# Mutating an antibody Fv against V-type proton ATPase subunit F

Target, probable V-type proton ATPase subunit F from Caenorhabditis elegans: MASAAKGKILAVIGDEDTVVGFLLGGVGELNKARKPNYLIVDKQTTVQEIEEAFNGFCARDDIAIILINQHIAEMIRYAVDNHTQSIPAVLEIPSKEAPYDPSKDSILNRARGLFNPEDFR

Starting Fv, numbered sequentially along each chain: VH: QVQLQESGPGLVKPSQTLSLTCSFSGFSFTSSNQELGWIRQPSGKGLEWLAYIQYKEDDDYNPSLKSRLTISKDTSKNQVSLKITSVTAADTAVYFCARDSYAGIQYWGQGTLVTVSS VL: DIQMTQSTSSLSASVGDRVTITCRASQRIKNSLAWYQQKPGKAVKLLIYYAKNLWSGVPSRFSGSGSGTDYTLTISSLQQEDFATYFCQQSDDNPPTFGQGTKLEIK

Modelled complex:
């Protein structure tokens, strides 16, 4: 796999299966950094910890995309909604235990607000 | 309320091993997203990171000091410990216990002074 | 190791002043920079994480900015309780390293 162009990488916020799947996907070695580019969310993980990681990933200049399980994005919906910059992109993804619901996706909801017939150009 | 409290020997002779213990409360050290560890500040000098330990992952050491450092944890006692072998006067400092996360070092102990003196 | 430089070791200012404290890294640190406040006899406090995010409970007069190698902590209207020493810290590469500190003193 080609490296992320111009030094950009992904970040992943999700349950253990999701995060491990991306880290072990064989597409690159995700070397441990001082602050990792992933957060494994489990029963002990607080909403504050999730928000801190999300805000951090948004502020880093080397992350182009944040992948986040949708059910976890719901726990910090206000932070995801408040992220209006195009980079990093926030992609809500399903998990085995919580299938994706497009009606809850912040990007899709923002886009639906823009797709008023009078607003189409 | 998160609390971190250091305890140490106060005075250590050169060439001996310095042992420090941090007792913590107000949180469970069970998240893979938290690191506990040690930072020191020699008198009139800047802060120097020593080591962090995670609940489930490997420990991490300052490379310049790694051969002399050992960090360990005892989760049943809510303690993290640091050993520094073969100490010299350069190891005289205030030693801080710290909890680090994605938001930086959110909580610091009050610090404990360790003096290395012959 | 990444060197963090705070070129100003001491600043004098008055209550109400706008104060700017700078920090320079010896290489790009990808905005992985925190600001801390240290007062004698008190615990060190986190102010800013990832260059610009305000930590919980920190007054809104504190803000962080910068990118690449050059970072800034700003206090928009200095209060009496803000006289302290301020440190930057990078966490992009091992070991994490700190600036030498900037002491903010009453004028």
């Amino acid at each position: 796999m080609a490296s992320a162009a111009k030094g950009k990488i992904l970040a992943v916020i999700g349950d253990e299966d999701t995060v491990v799947g991306f880290l072990l996907g064989g597409v690159g070695e995700l070397n441990k950094a001082r602050k990792p580019n992933y957060l494994i969310v489990d029963k002990q993980t607080t909403v504050q910890e999730i928000e801190e990681a999300f805000n951090g990933f948004c502020a880093r200049d080397d992350i182009a995309i944040i992948l986040i399980n949708q059910h976890i994005a719901e726990m910090i919906r206000y932070a995801v909604d408040n992220h209006t910059q195009s980079i990093p992109a926030v992609l809500e993804i399903p998990s085995k235990e919580a299938p994706y619901d497009p009606s809850k996706d912040s990007i899709l909801n923002r886009a639906r607000g823009l797709f008023n017939p009078e607003d189409f150009r | 309320q998160v609390q971190l409290q250091e305890s140490g020997p106060g005075l250590v002779k050169p060439s001996q091993t310095l042992s420090l213990t941090c007792s913590f409360s107000g949180f469970s050290f069970t998240s893979s997203n938290q690191e506990l560890g040690w930072i020191r500040q020699p008198s009139g000098k800047g802060l120097e990171w020593l080591a962090y330990i995670q609940y489930k992952e490997d420990d991490d050491y300052n490379p310049s000091l790694k051969s002399r450092l050992t960090i360990s944890k005892d989760t049943s006692k809510n303690q993290v410990s640091l050993k520094i072998t073969s100490v010299t006067a350069a190891d005289t400092a205030v030693y801080f216990c710290a909890r680090d996360s994605y938001a930086g070092i959110q909580y610091w102990g009050q610090g404990t002074l360790v003096t290395v003196s012959s | 190791d990444i060197q963090m430089t705070q070129s100003t070791s001491s600043l004098s200012a008055s209550v109400g002043d706008r104060v700017t404290i700078t920090c320079r890294a010896s290489q790009r640190i990808k905005n992985s920079l925190a600001w801390y406040q240290q007062k004698p006899g008190k615990a060190v406090k986190l102010l800013i994480y990832y260059a610009k995010n305000l930590w919980s409970g920190v007054p809104s007069r504190f803000s962080g900015s910068g990118s690449g190698t050059d970072y800034t902590l700003t206090i928009s209207s200095l209060q009496q309780e803000d006289f302290a020493t301020y440190f930057c810290q990078q966490s992009d590469d091992n070991p994490p390293t700190f600036g030498q500190g900037t002491k903010l003193e009453i004028k």

All structures and binding effects here came from computation, not measurement.

## Trial 1

Heavy S101W and Y102F changed CDR-H3. S101 hydrogen-bonded to target K35 and E52, while Y102 lay against target P36, L39, A53 and F57 and bonded to the Y38 backbone. With both applied, predicted binding went down slightly. F102 kept only the packing, and W101 traded its bonds for contact with target L39 and E49. Tryptophan's bulk may explain the accompanying pose shift.

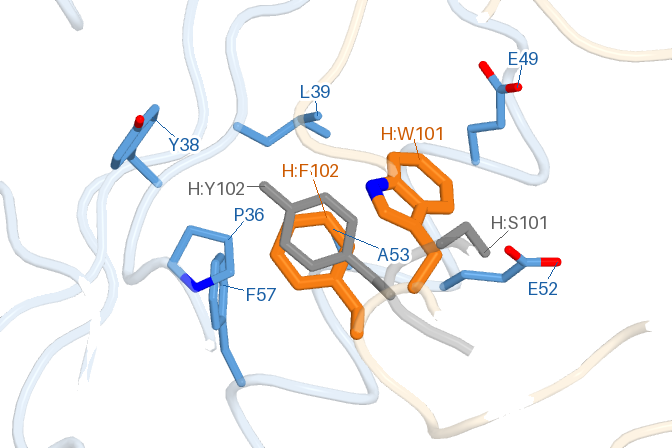
Heavy S101W and Y102F near target L39, E49 and F57, with old side chains gray, new ones orange and target residues blue. These views use one predicted model apiece and draw its polar contacts as dashes; only those that persist from model to model count as bonds in the text.

## Trial 2

Light K30G removed a side chain resting on target D62, and light D93T replaced one without steady contact. Binding was expected to stay level with the baseline, still the starting design. G30 only grazed the target while T93 met target A33, so loss and gain may have cancelled. Neither was kept.

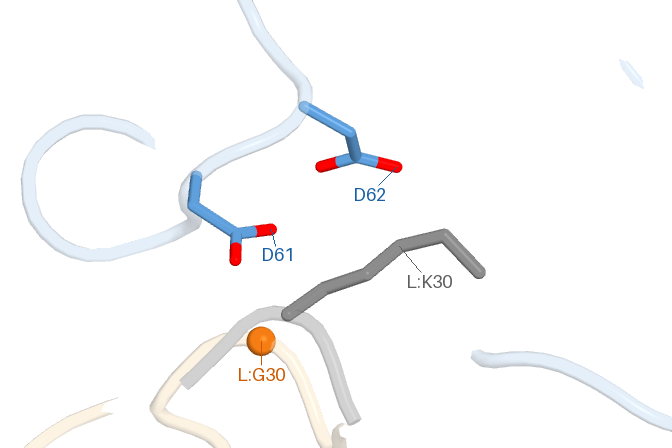
Light K30G beside target D61 and D62.

## Trial 3

Light Y50K, N53Q and W55N rewrote CDR-L2. Y50 covered target G56, A59 and R60, N53 brushed target N55 and A59, and W55 leaned on target E52. The predicted consequence was greatly weakened binding. No reliable pose emerged, so losing two aromatic surfaces is only a plausible cause.

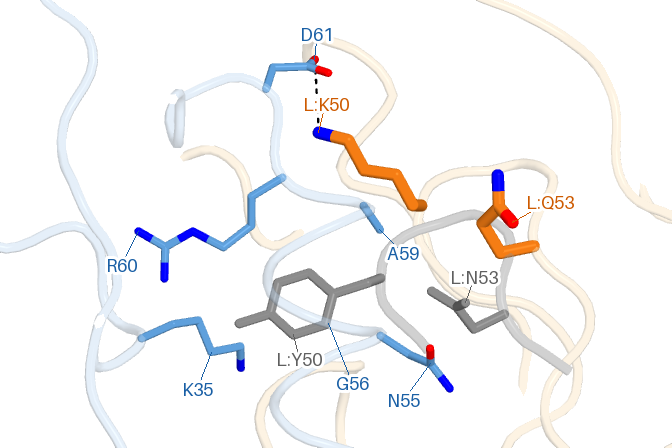
Light Y50K and N53Q with target N55, G56, A59 and R60.

## Trial 4

Heavy Y102F removed the hydroxyl bonded to target Y38, and light N94L replaced a residue just reaching target R34. The pair slightly stabilized the modelled complex and became the baseline. F102 retained its hydrophobic contacts and L94 settled against target R34, suggesting that nonpolar packing could make up for the hydrogen bond.

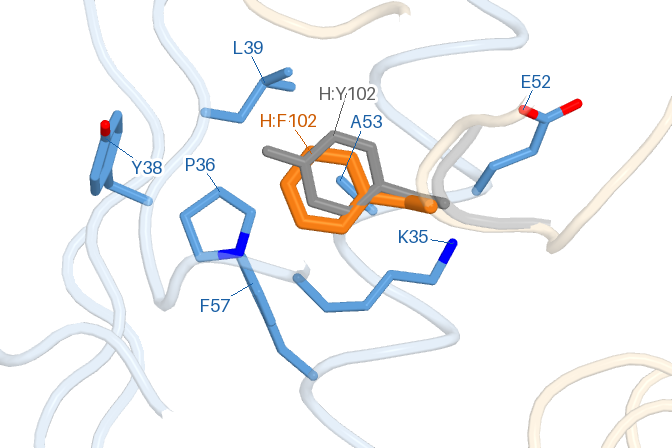
Heavy Y102F among target P36, Y38, L39, A53 and F57.

## Trial 5

Heavy E57R changed a residue with no steady partner, and light D93E one that grazed target A33. They were predicted to make the Fv bind slightly worse. R57 bonded to the target R34 backbone and E93 formed a salt bridge with target K32. However, the pose moved and CDR-L1 lost contacts with target D61 and D62, perhaps outweighing those gains.

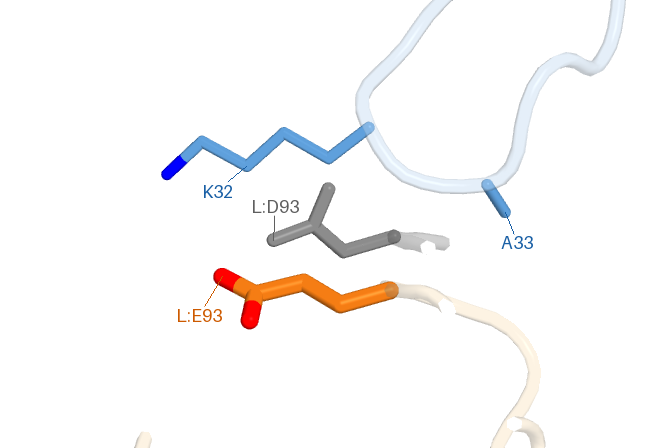
Light D93E beside target K32 and A33.

## Trial 6

Heavy Q34R and E35D came with light Y50N. Q34 hydrogen-bonded to target E49, E35 paired with target R34, and Y50 covered target G56, A59 and R60. This variant was predicted to fall far short of the baseline. In a shifted pose, the new arginine paired with target E52, D35 lost steady contact, and N50 reached target A59 and R60 but not G56. The shortened acid and missing ring are both suspects.

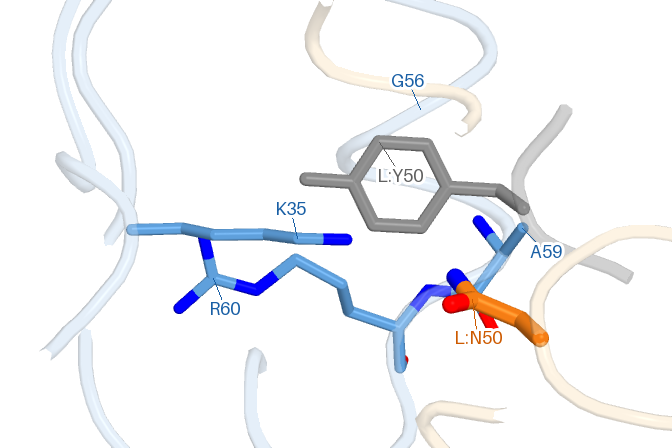
Light Y50N against target G56, A59 and R60.

## Trial 7

Heavy Q34H, Y52D and A103H replaced residues touching target E49, R34 and E52, respectively. With these applied, computed binding dropped sharply. H34 scarcely reached target E49 and D52 had no steady partner, while H103 contacted target E49, E52 and A53. Lost aromatic packing or crowding at heavy 103 could be responsible.

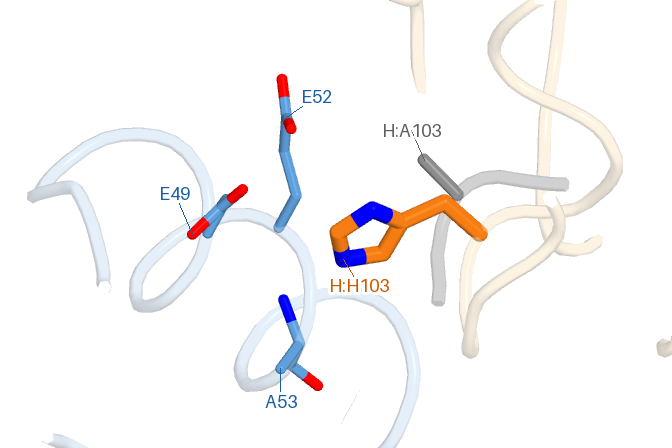
Heavy A103H near target E49, E52 and A53.

## Trial 8

Light Y49H altered a framework tyrosine that packed against and hydrogen-bonded to target N55, and light W55N removed the ring on target E52. Binding was expected to decrease relative to the baseline. Neither replacement made firm contact and the pose shifted, probably because the smaller side chains could not span the gap to the target helix.

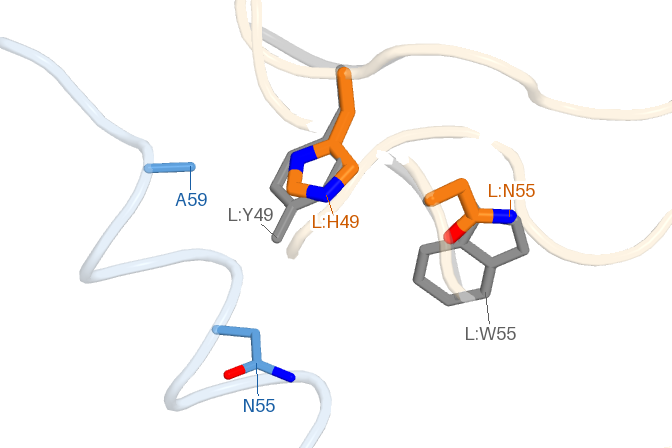
Light Y49H and W55N near target N55 and A59, with the old binder overlaid on the new pose.

## Trial 9

Heavy D100R reversed a charge paired with target R34 and K35, and heavy Q106K replaced a hydrogen-bond partner of target E52. The modelled consequence was weaker binding. K106 paired with target E49. R100 bonded to the target backbone but sat close to the positive target R34, making repulsion a likely cost.

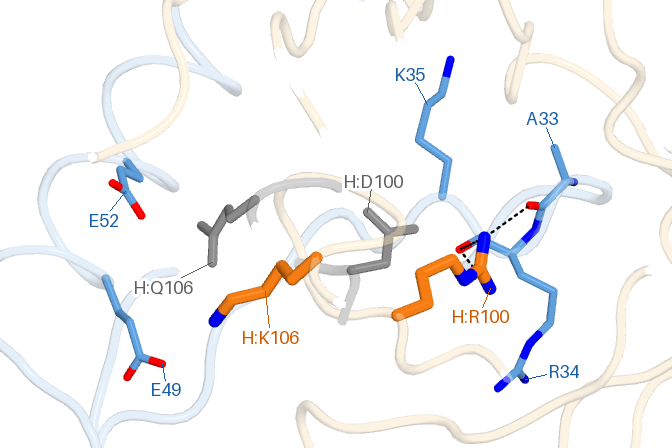
Heavy D100R and Q106K with target R34, K35, E49 and E52.

## Trial 10

Heavy K56R changed a residue lacking steady contact, and light N53R one that skimmed target N55 and A59. Together they destabilized the predicted complex. R56 reached target E16 and I40, and R53 met target A59. The pose shifted, and the resulting losses at target P36, E49 and E52 may have mattered more.

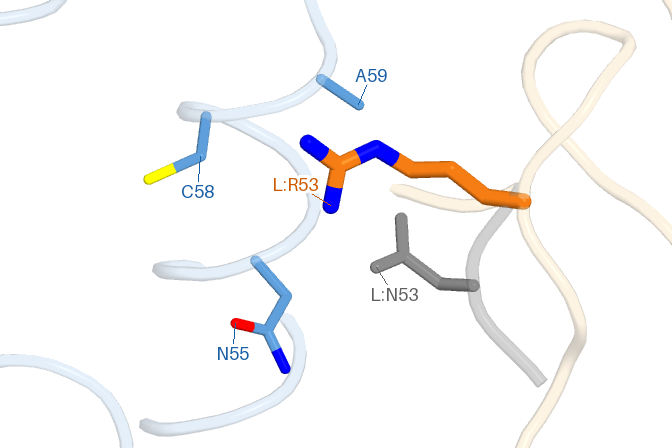
Light N53R beside target N55, C58 and A59.

## Trial 11

Light Y49T, N53Q and D93I replaced the tyrosine bonded to target N55 and two residues with only glancing contacts. They were computed to make the Fv bind worse. Q53 bonded to the target N55 backbone, but I93 made little contact and T49 nothing steady, again suggesting that the tyrosine's reach mattered.

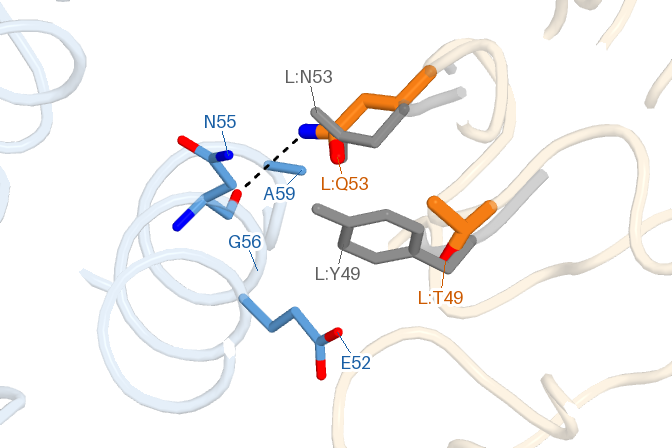
Light Y49T and N53Q near target E52, N55 and A59.

## Trial 12

Heavy F102Y restored tyrosine at the hydrophobic patch around target L39, and light W55Y shrank the ring on target E52. The variant roughly matched the baseline in predicted binding and was not kept. Y102 regained its bond to target Y38, while Y55 lost steady contact in a shifted pose, possibly an even trade.

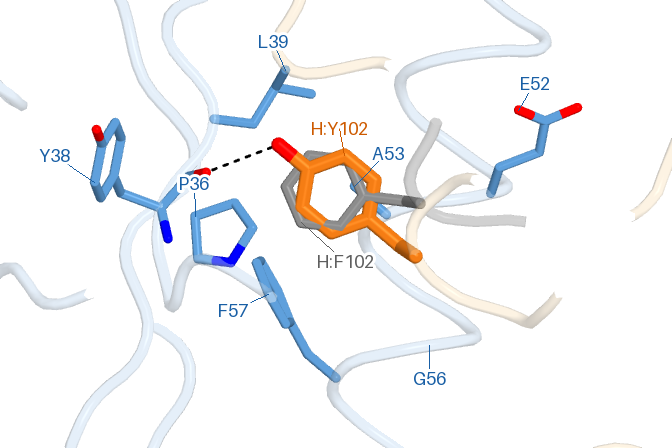
Heavy F102Y among target P36, Y38, L39 and F57.

## Trial 13

Heavy N33Y accompanied light Y49H. N33 touched target L39 and bonded to the I40 backbone, and Y49 held target N55. With both applied, predicted binding fell steeply. Y33 contacted target L39 and E49, H49 disengaged, and heavy F102 lost target P36 and L39 as the pose moved. The added ring may have displaced CDR-H3, compounding the loss of light Y49.

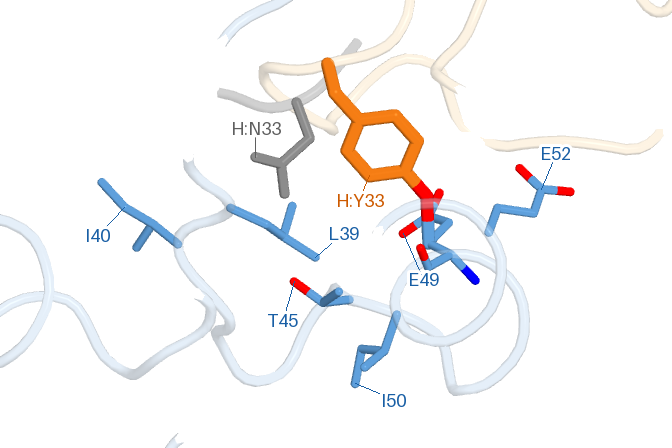
Heavy N33Y near target L39, I40 and E49.

## Trial 14

Heavy F102Y, at the hydrophobic patch, was joined by light K30N, whose lysine lay against target D61 and D62. Binding was expected to fall below the baseline. Y102 again bonded to target Y38, but N30 hardly reached target D61 and the pose shifted. The contacts leave the drop unexplained, since the variant with glycine at light 30 had held level.

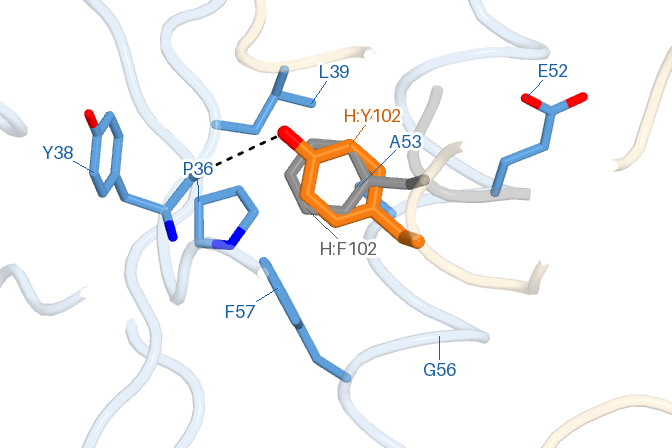
Heavy F102Y with target Y38, L39, A53 and F57.

## Trial 15

Heavy S101F came with light W55Y and D93E. S101 bonded through its backbone to target K35, W55 rested on target E52, and D93 grazed target A33. The predicted consequence was slightly stronger binding, and all three entered the baseline. F101 packed against target L39 and E49, Y55 made only faint contact, and E93 formed a backbone-to-backbone bond with target A33. Heavy R99 also paired with target E49. Phenylalanine may have fitted more easily than tryptophan, though its effect was not isolated.

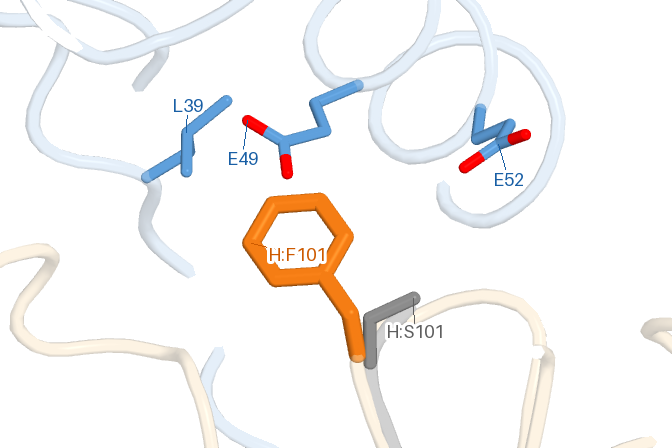
Heavy S101F beside target L39, E49 and E52.

## Trial 16

Heavy G104D and Q106K were combined with light S91W. G104 brushed target K35, S91 packed against it, and Q106 bonded to target E52. The modelled complex was about as stable as before, and the baseline stayed. D104 and K106 formed salt bridges with target K35 and E52, respectively, while W91 made little contact. Heavy D100 lost its own bridge to target K35, so the gains were probably offset.

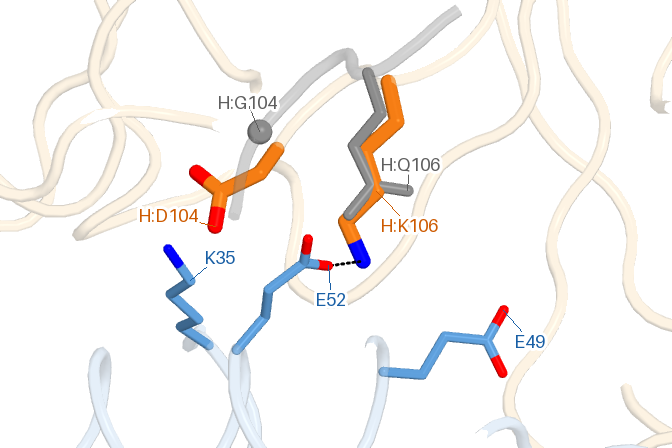
Heavy G104D and Q106K near target K35, E49 and E52.

## Trial 17

Heavy Q34R replaced a glutamine now only skimming target E49, and heavy F102I the ring on target P36, L39, A53 and F57. They were predicted to make the Fv bind better and were carried forward. The arginine formed a salt bridge with target E49 and bonded to the Q44 backbone. I102 kept all the packing except P36 and bonded through its backbone to target K35. Charge pairing and a compact hydrophobic fit may both have helped.

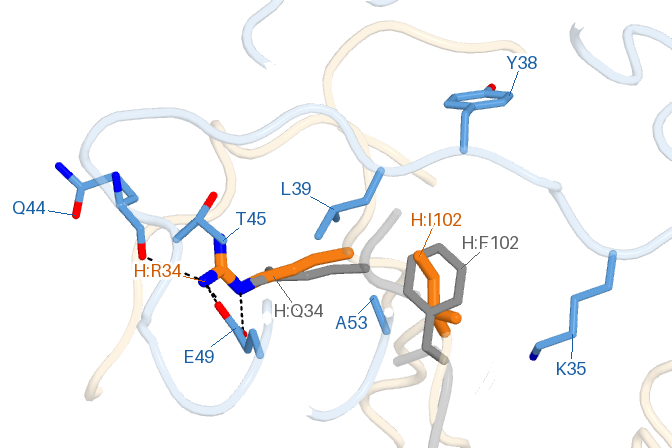
Heavy Q34R and F102I with target K35, L39, Q44, E49 and A53.

## What the predictions favor

The best design came from trial 17: VH: QVQLQESGPGLVKPSQTLSLTCSFSGFSFTSSNRELGWIRQPSGKGLEWLAYIQYKEDDDYNPSLKSRLTISKDTSKNQVSLKITSVTAADTAVYFCARDFIAGIQYWGQGTLVTVSS VL: DIQMTQSTSSLSASVGDRVTITCRASQRIKNSLAWYQQKPGKAVKLLIYYAKNLYSGVPSRFSGSGSGTDYTLTISSLQQEDFATYFCQQSDELPPTFGQGTKLEIK

It carried heavy Q34R, S101F and Y102I with light W55Y, D93E and N94L. Its interface was modelled confidently, and its predicted binding was far better than the start's.

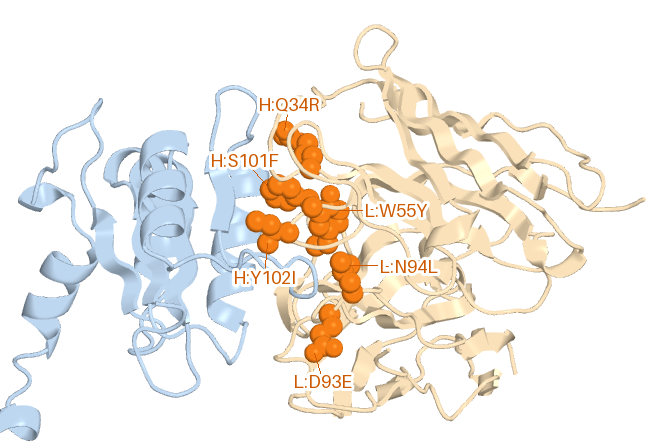
The final complex, with the target pale blue, the binder pale orange and side chains changed from the start as orange spheres.

The predictions favor a hydrophobic CDR-H3 core, with phenylalanine at heavy 101 over target L39 and isoleucine at heavy 102 against target L39, A53 and F57. Around it they favor complementary charges: heavy R34 and R99 toward target E49, and light R28 toward target D61. Light Y49 and Y50 and an aromatic at light 55 suit the target stretch from E52 to R60, while leucine at light 94 suits the loop around target A33. Because mutations came in groups, these preferences are inferences.

The predictions argue against replacing those light-chain rings with smaller or polar side chains, enlarging heavy 33 or 103, and putting positive charge at heavy 100 beside target R34. They also disfavor new peripheral salt bridges that come with a shifted pose and the loss of established contacts.